# Tuning a nanobody against a TypA/BipA protein

The starting design is a nanobody that lays its CDR3 loop along an N-terminal strand of the target, a TypA/BipA C-terminal domain-containing protein from rosids.

Target: MIDSHEIGFQVAFEDGSSTSYAIASSQERGQMFIGPGTEVYKGQIVGIHQRPGDLSLNVCKKKAATNVRSNKEQTVVLDTPLDYSLDDCIEYIQEDELVEVTPSSIRMCKNPKFAAAKKSR

Starting nanobody: QVQLAETGGGLVQPGGARTLSCAASESISSFFSLGWYRQAPGKPRELVAEITNGGSTKYGDSLKGRFTISRDNAANTVNLQMNNLAPEDTALYYCNAKVIRGRTLYDYWGQGTQVTVSS

Folding the sequences together gives this model.
């Protein structure tokens, strides 16, 4: 028996370095392509969104400073980032998405031209 | 198509232990998650345990501490260690895999293996 539903991507809201705090929250919404301490840019596809539609989120978000001495924080186990190949990227992306290839990395991102075009009609 | 085959069911005495195993027809290293569910007669199917690709685990509310899920990518299996079994654990146990292909998440299910705890 097979059930299925459409999914989207988690998309970086802003440039920066990803944090363990943000990844711990983000991984509840779908598997991540990045771990903590990863440099990202606005519009970069950083993970799977397990519900229909893309989700823009801040993976660079830091934990708010507090004076709480009893560290209530549970040890949060971060998932190993989902590994993907260039062939996987080609299967995943649609017309409004791009694949960036360098000698050291493969990344996917939303094409800002398509976002601007949708708003302008 | 992912096919899942459960083994390890059978009759068990109260307080006993049993390990269920589920073999997948494809490599599980890229699966989104793997899990075990169970259904007793007249009850809805319920989550027993789930393990993600990254190793995070989740257990049903009343089962934590007695049951342990693990995955073995080399053996291409997901296992459920059940300890201190009681008659209320009697159910049909299903293996589940969540797999992403393109823009779709697929749920695959095994046929189930019966675990019966006699009192």
């Amino acid at each position: 028996m097979i059930d299925s539903h459409e999914i989207g991507f988690q998309v970086a809201f802003e440039d920066g370095s990803s944090t363990s705090y943000a990844i711990a929250s983000s991984q509840e919404r779908g598997q991540m392509f990045i771990g903590p301490g990863t440099e990202v840019y606005k519009g970069q596809i950083v993970g799977i969104h397990q519900r229909p539609g893309d989700l823009s989120l801040n993976v660079c978000k830091k934990k708010a400073a507090t004076n709480v001495r009893s560290n209530k924080e549970q040890t949060v186990v971060l998932d190993t980032p989902l590994d993907y190949s260039l062939d996987d990227c080609i299967e995943y992306i649609q017309e409004d998405e791009l694949v960036e290839v360098t000698p050291s990395s493969i990344r996917m991102c939303k094409n800002p031209k398509f976002a601007a075009a949708k708003k302008s009609r | 198509q992912v096919q899942l085959a459960e083994t390890g069911g059978g009759l068990v005495q109260p307080g006993g232990a049993r390990t269920l195993s589920c073999a997948a027809s494809e490599s599980i290293s890229s699966f989104f998650s793997l899990g075990w569910y169970r259904q007793a007669p007249g009850k809805p199917r319920e989550l027993v345990a789930e393990i993600t690709n990254g190793g995070s685990t989740k257990y049903g509310d009343s089962l934590k501490g007695r049951f342990t899920i693990s995955r073995d990518n080399a053996a291409n299996t997901v296992n459920l260690q059940m300890n201190n079994l009681a008659p209320e654990d009697t159910a049909l146990y299903y293996c589940n895999a969540k797999v992403i292909r393109g823009r779709t998440l697929y749920d695959y299910w095994g046929q189930g293996t019966q675990v019966t705890v006699s009192s």

Numbering is sequential along each chain. The binder's R103, L105, D107 and W109 pair backbones with the target's I7, H5, D3 and M1. All structures and binding effects here are computed estimates, not measurements.

## 1. Positions 56 and 103

What follows from swapping the binder's S to I at position 56 and R to H at position 103?

Result: This variant is predicted to bind better and becomes the current lead. Position 56 trades a hydrogen bond to target D79 for contact with T80. H103 replaces a salt bridge to target E97 with a hydrogen bond, and may relieve repulsion from target K110. Binder N53 and G102 also gain hydrogen bonds, and neither swap can claim sole credit.

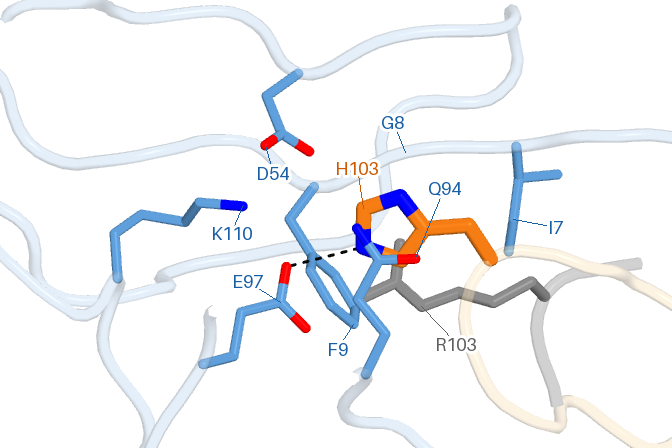
R to H at position 103, old side chain gray and new orange, with target I7, F9, E97 and K110 blue. Only one of the repeated predictions is pictured each time, with dashes for its possible hydrogen bonds; some don't hold up in repeat predictions, and the text doesn't count them.

## 2. Positions 103 and 106

What about H to L at position 103 with Y to N at position 106?

Result: It underperforms badly in silico. No reliable pose emerges, though leucine cannot supply histidine's hydrogen bond to target E97.

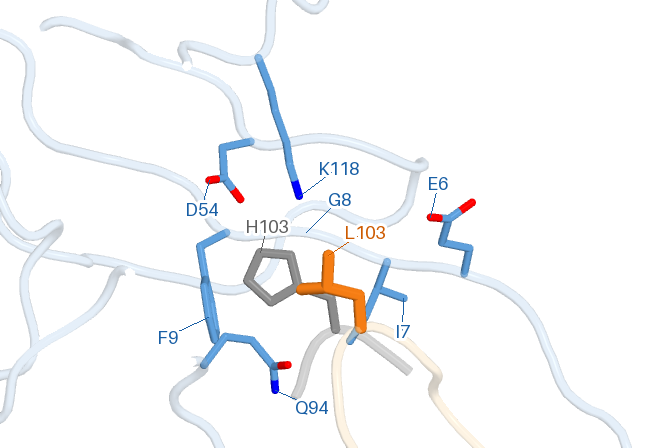
H to L at position 103, with target I7, F9 and Q94.

## 3. Positions 102 and 108

How do G to S at position 102 and Y to F at position 108 fare?

Result: The swaps are predicted to be harmless but are not kept. S102 retains the backbone bonds to target E91 and Y92, and F108 still rests against target I2.

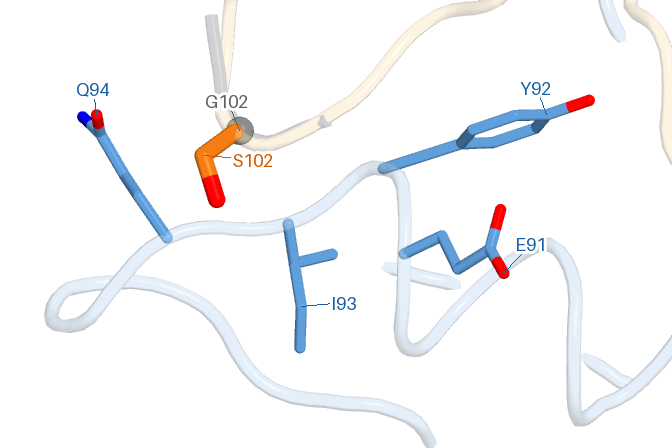
G to S at position 102, with target E91 and Y92.

## 4. Positions 56 and 101

What comes of I to L at position 56 and R to G at position 101?

Result: A weaker binder is expected. Position 56 shifts from target T80 to D79, and binder N53 loses its bond to target D88. R101 made little contact, but glycine may loosen the loop.

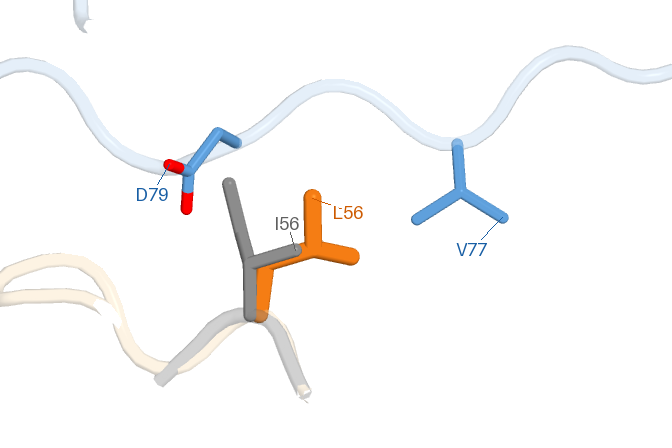
I to L at position 56, with target V77 and D79, the old binder overlaid on the new pose.

## 5. Positions 103 and 108

And H to Y at position 103 with Y to W at position 108?

Result: Predicted binding is far worse. The nanobody's placement is uncertain, so crowding by tyrosine near target F9 is only a guess.

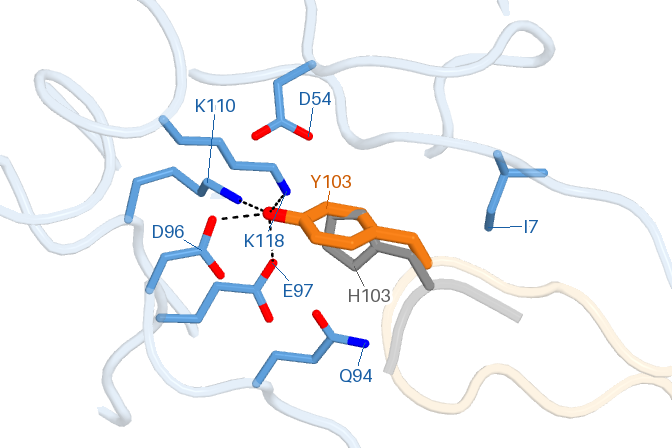
H to Y at position 103, with target Q94, E97 and K110.

## 6. Positions 100 and 103

What happens with I to L at position 100 and H to Q at position 103?

Result: The pair is predicted to be very harmful. Leucine stays hydrophobic while glutamine gives up the ring, but without a trustworthy structure neither can be singled out.

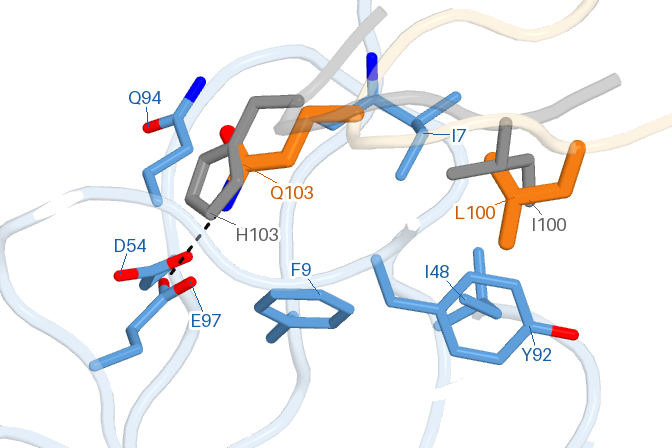
I to L at position 100 and H to Q at position 103, with target I7, Y92 and E97.

## 7. Positions 106 and 108

Where do Y to F at position 106 and Y to W at position 108 take us?

Result: The variant ties in silico, so the current lead stays. Both rings touch target I2, and F106 still meets target S4, suggesting the hydroxyls are dispensable.

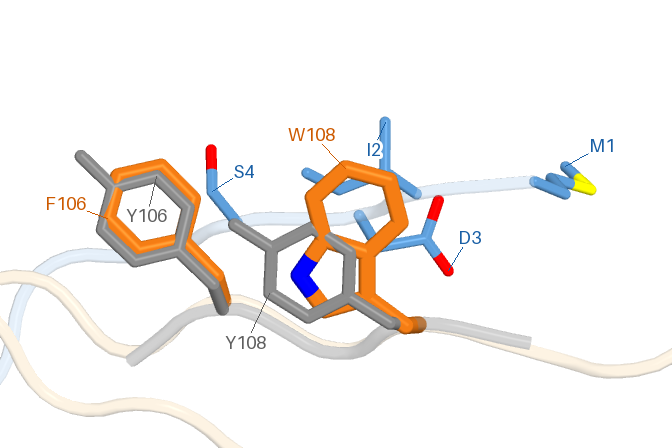
Y to F at position 106 and Y to W at position 108, with target I2 and S4.

## 8. Positions 105 and 108

What do L to E at position 105 and Y to T at position 108 do?

Result: Predicted binding holds level, and neither is kept. E105 loses contact with target I7 but adds a hydrogen bond to target H5. T108 only grazes the target.

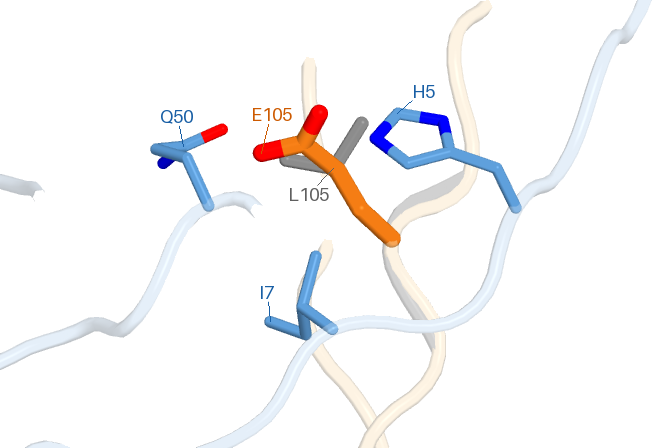
L to E at position 105, with target H5, I7 and Q50.

## 9. Positions 107 and 108

How about D to E at position 107 and Y to F at position 108?

Result: It is expected to match the current lead, which stays. E107 brings its negative charge near target D3, but their backbone bond survives, as does position 108's contact with target I2.

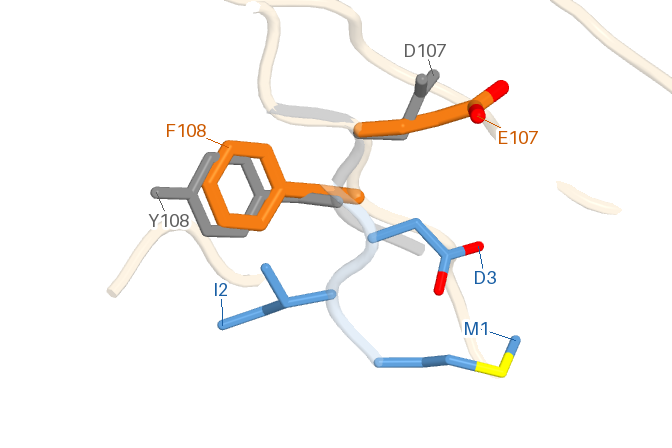
D to E at position 107 and Y to F at position 108, with target I2 and D3.

## 10. Positions 30 and 108

What of S to A at position 30 and Y to N at position 108?

Result: Together they are predicted to be harmless, and are left behind. Position 30 is peripheral, and N108 scarcely reaches target I2, so a ring there seems optional.

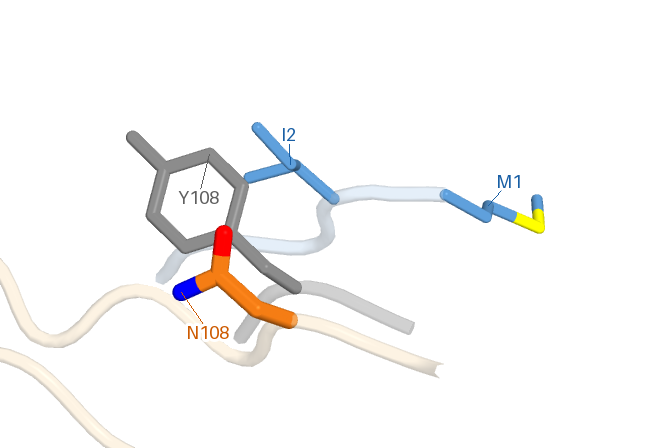
Y to N at position 108, with target M1 and I2.

## 11. Positions 56 and 100

What if we swap I to V at position 56 and I to A at position 100?

Result: A much weaker binder is expected, with no dependable pose. Alanine is plausibly too short to cover target I7 and Y92 as isoleucine does, though V56 may contribute.

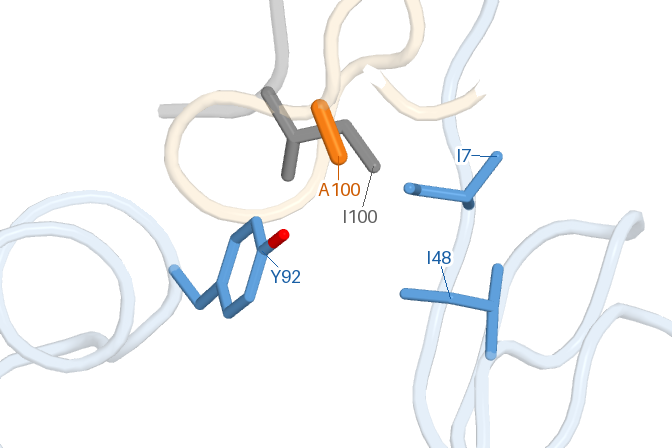
I to A at position 100, with target I7, I48 and Y92.

## 12. Positions 105 and 106

How does L to Y at position 105 with Y to E at position 106 compare?

Result: The variant underperforms in silico. Y105 preserves leucine's contacts, whereas E106 largely loses target S4 and puts an acid near target D3, the likelier cost.

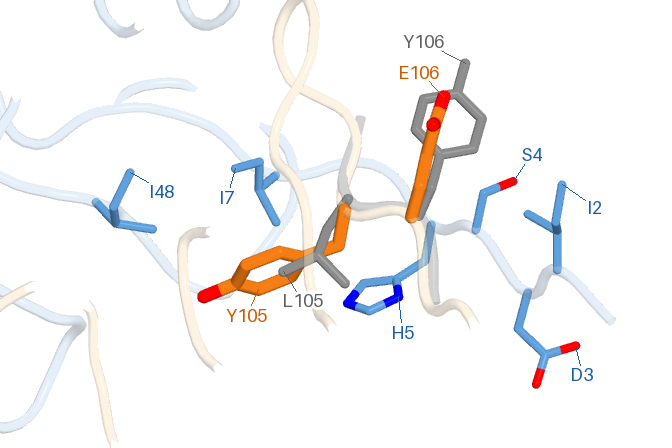
L to Y at position 105 and Y to E at position 106, with target D3, S4 and H5.

## 13. Positions 53 and 103

What follows N to D at position 53 and H to R at position 103?

Result: It is predicted to bind worse, and its pose is uncertain. N53 was bonded to target D88 and the backbone of D83, an acidic patch that may repel aspartate.

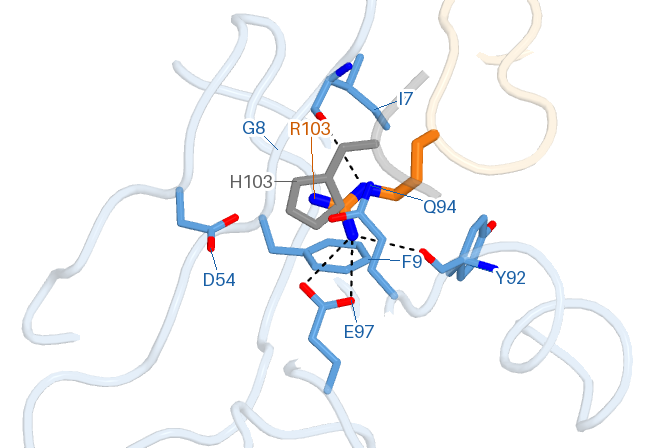
H to R at position 103, with target F9, Y92 and E97.

## 14. Positions 103 and 108

And H to Y at position 103 with Y to K at position 108?

Result: Predicted binding falls sharply, leaving no credible placement. Position 108 has tolerated varied swaps, so suspicion falls on Y103.

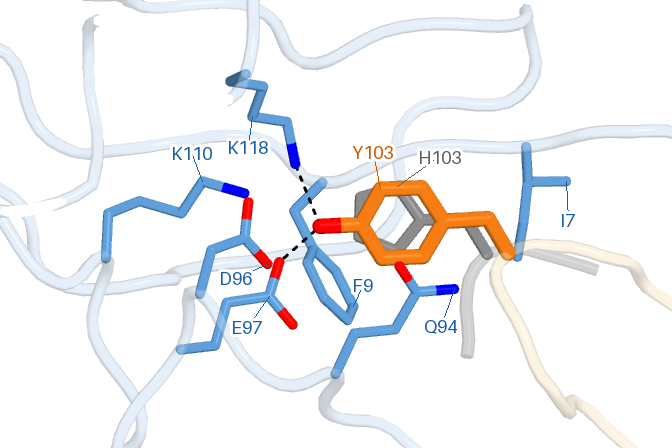
H to Y at position 103, with target F9, Q94 and E97.

## 15. Positions 102 and 105

What about G to R at position 102 and L to Q at position 105?

Result: This variant outperforms the current lead in silico and replaces it. R102 keeps its backbone bonds and adds a salt bridge to target E95, a plausible source of the gain. Q105 loses target I7 but stays paired with H5.

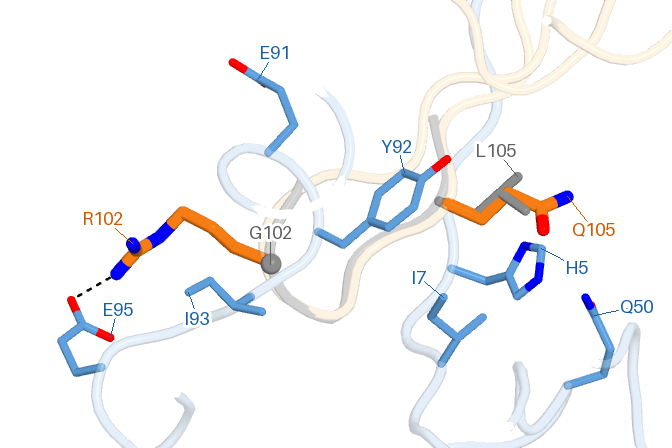
G to R at position 102 and L to Q at position 105, with target H5, E91 and E95.

## 16. Positions 56 and 100

How do I to S at position 56 and I to L at position 100 fare?

Result: A much stronger binder is expected, and both swaps carry forward. Binder S56 and G54 gain hydrogen bonds to target T80, perhaps because the smaller side chain lets CDR2 settle closer. L100 retains contact with target I7, I48 and Y92, while binder Q105 now bonds to target Q50. Leucine's acceptance here points to Q103 as the problem in variant 6.

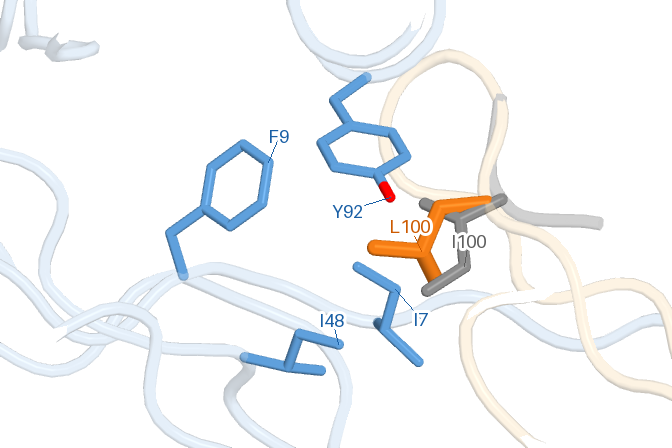
I to L at position 100, with target I7, I48 and Y92.

## 17. Positions 100 and 107

What comes of L to Y at position 100 and D to N at position 107?

Result: It underperforms heavily in silico. Y100 meets the same neighbours and N107 adds a bond to target D3, yet target Q50 loses its bond and T80 some of its own. The bulkier ring may nudge the binder out of place.

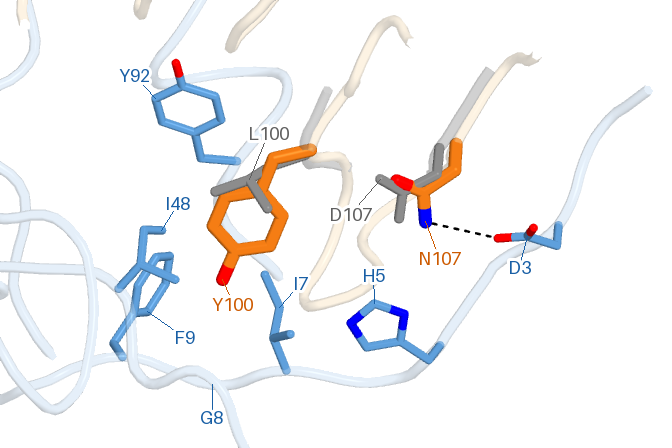
L to Y at position 100 and D to N at position 107, with target D3, I7 and Y92.

## 18. Positions 103 and 105

What happens with H to N at position 103 and Q to Y at position 105?

Result: Far worse binding is predicted, with no pose firm enough to interpret. The swaps replace side chains that were bonded to target E97 and Q50.

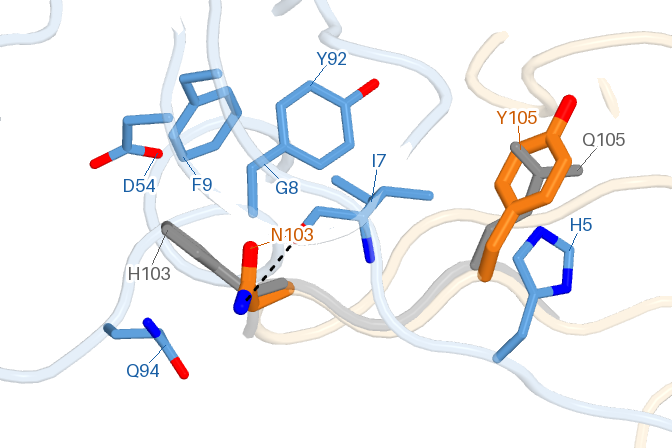
H to N at position 103 and Q to Y at position 105, with target H5, I7 and F9.

## 19. Positions 105 and 107

What do Q to A at position 105 and D to S at position 107 do?

Result: The pair is predicted to be harmful. Strand pairing persists, but A105 loses the side-chain contacts with target H5 and Q50, and CDR2 loses bonds to target T80, which may explain the drop.

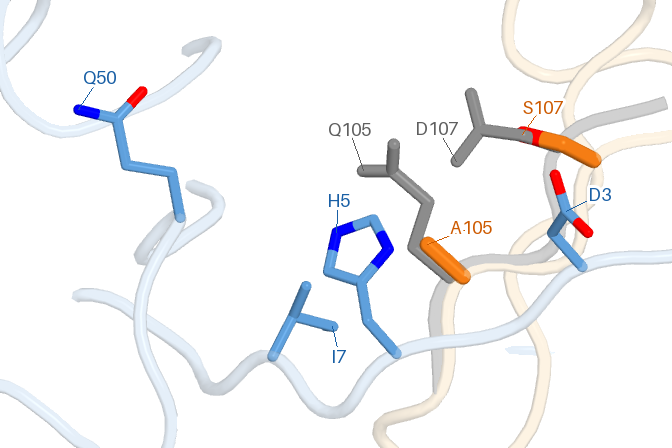
Q to A at position 105 and D to S at position 107, with target D3, H5 and Q50.

## What the target wants

Variant 16 is the best overall, predicted to bind far better than the start. It carries L100, R102, H103 and Q105, with position 56 back to serine.

Final nanobody: QVQLAETGGGLVQPGGARTLSCAASESISSFFSLGWYRQAPGKPRELVAEITNGGSTKYGDSLKGRFTISRDNAANTVNLQMNNLAPEDTALYYCNAKVLRRHTQYDYWGQGTQVTVSS

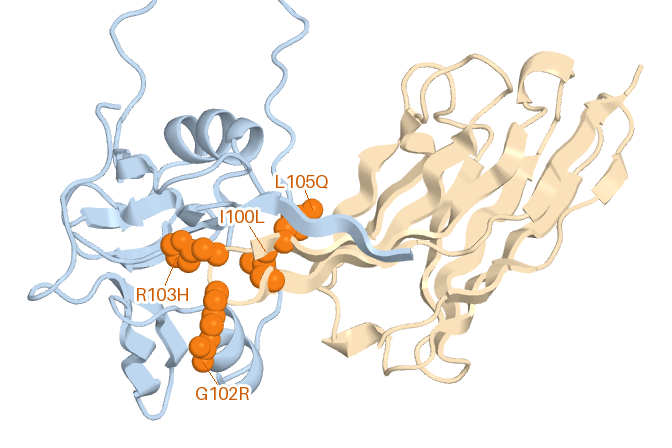
The final complex, target pale blue and binder pale orange, with side chains that differ from the start as orange spheres.

The predictions favor a CDR3 that pairs its backbone with the target's N-terminal strand. Along it they prefer a medium aliphatic side chain at 100, against target I7, I48 and Y92, and histidine at 103, beside target F9 and E97. The best design adds arginine at 102 for target E95, glutamine at 105 for target Q50, and a small polar residue at 56 near target T80. An aromatic ring suits 106, while 108 is permissive.

Because swaps came in pairs, individual blame is inferred. Still, the predictions argue against replacing H103, placing alanine or tyrosine at 100, using glycine at 101, or putting acids at 53 or 106, near the target's own aspartates.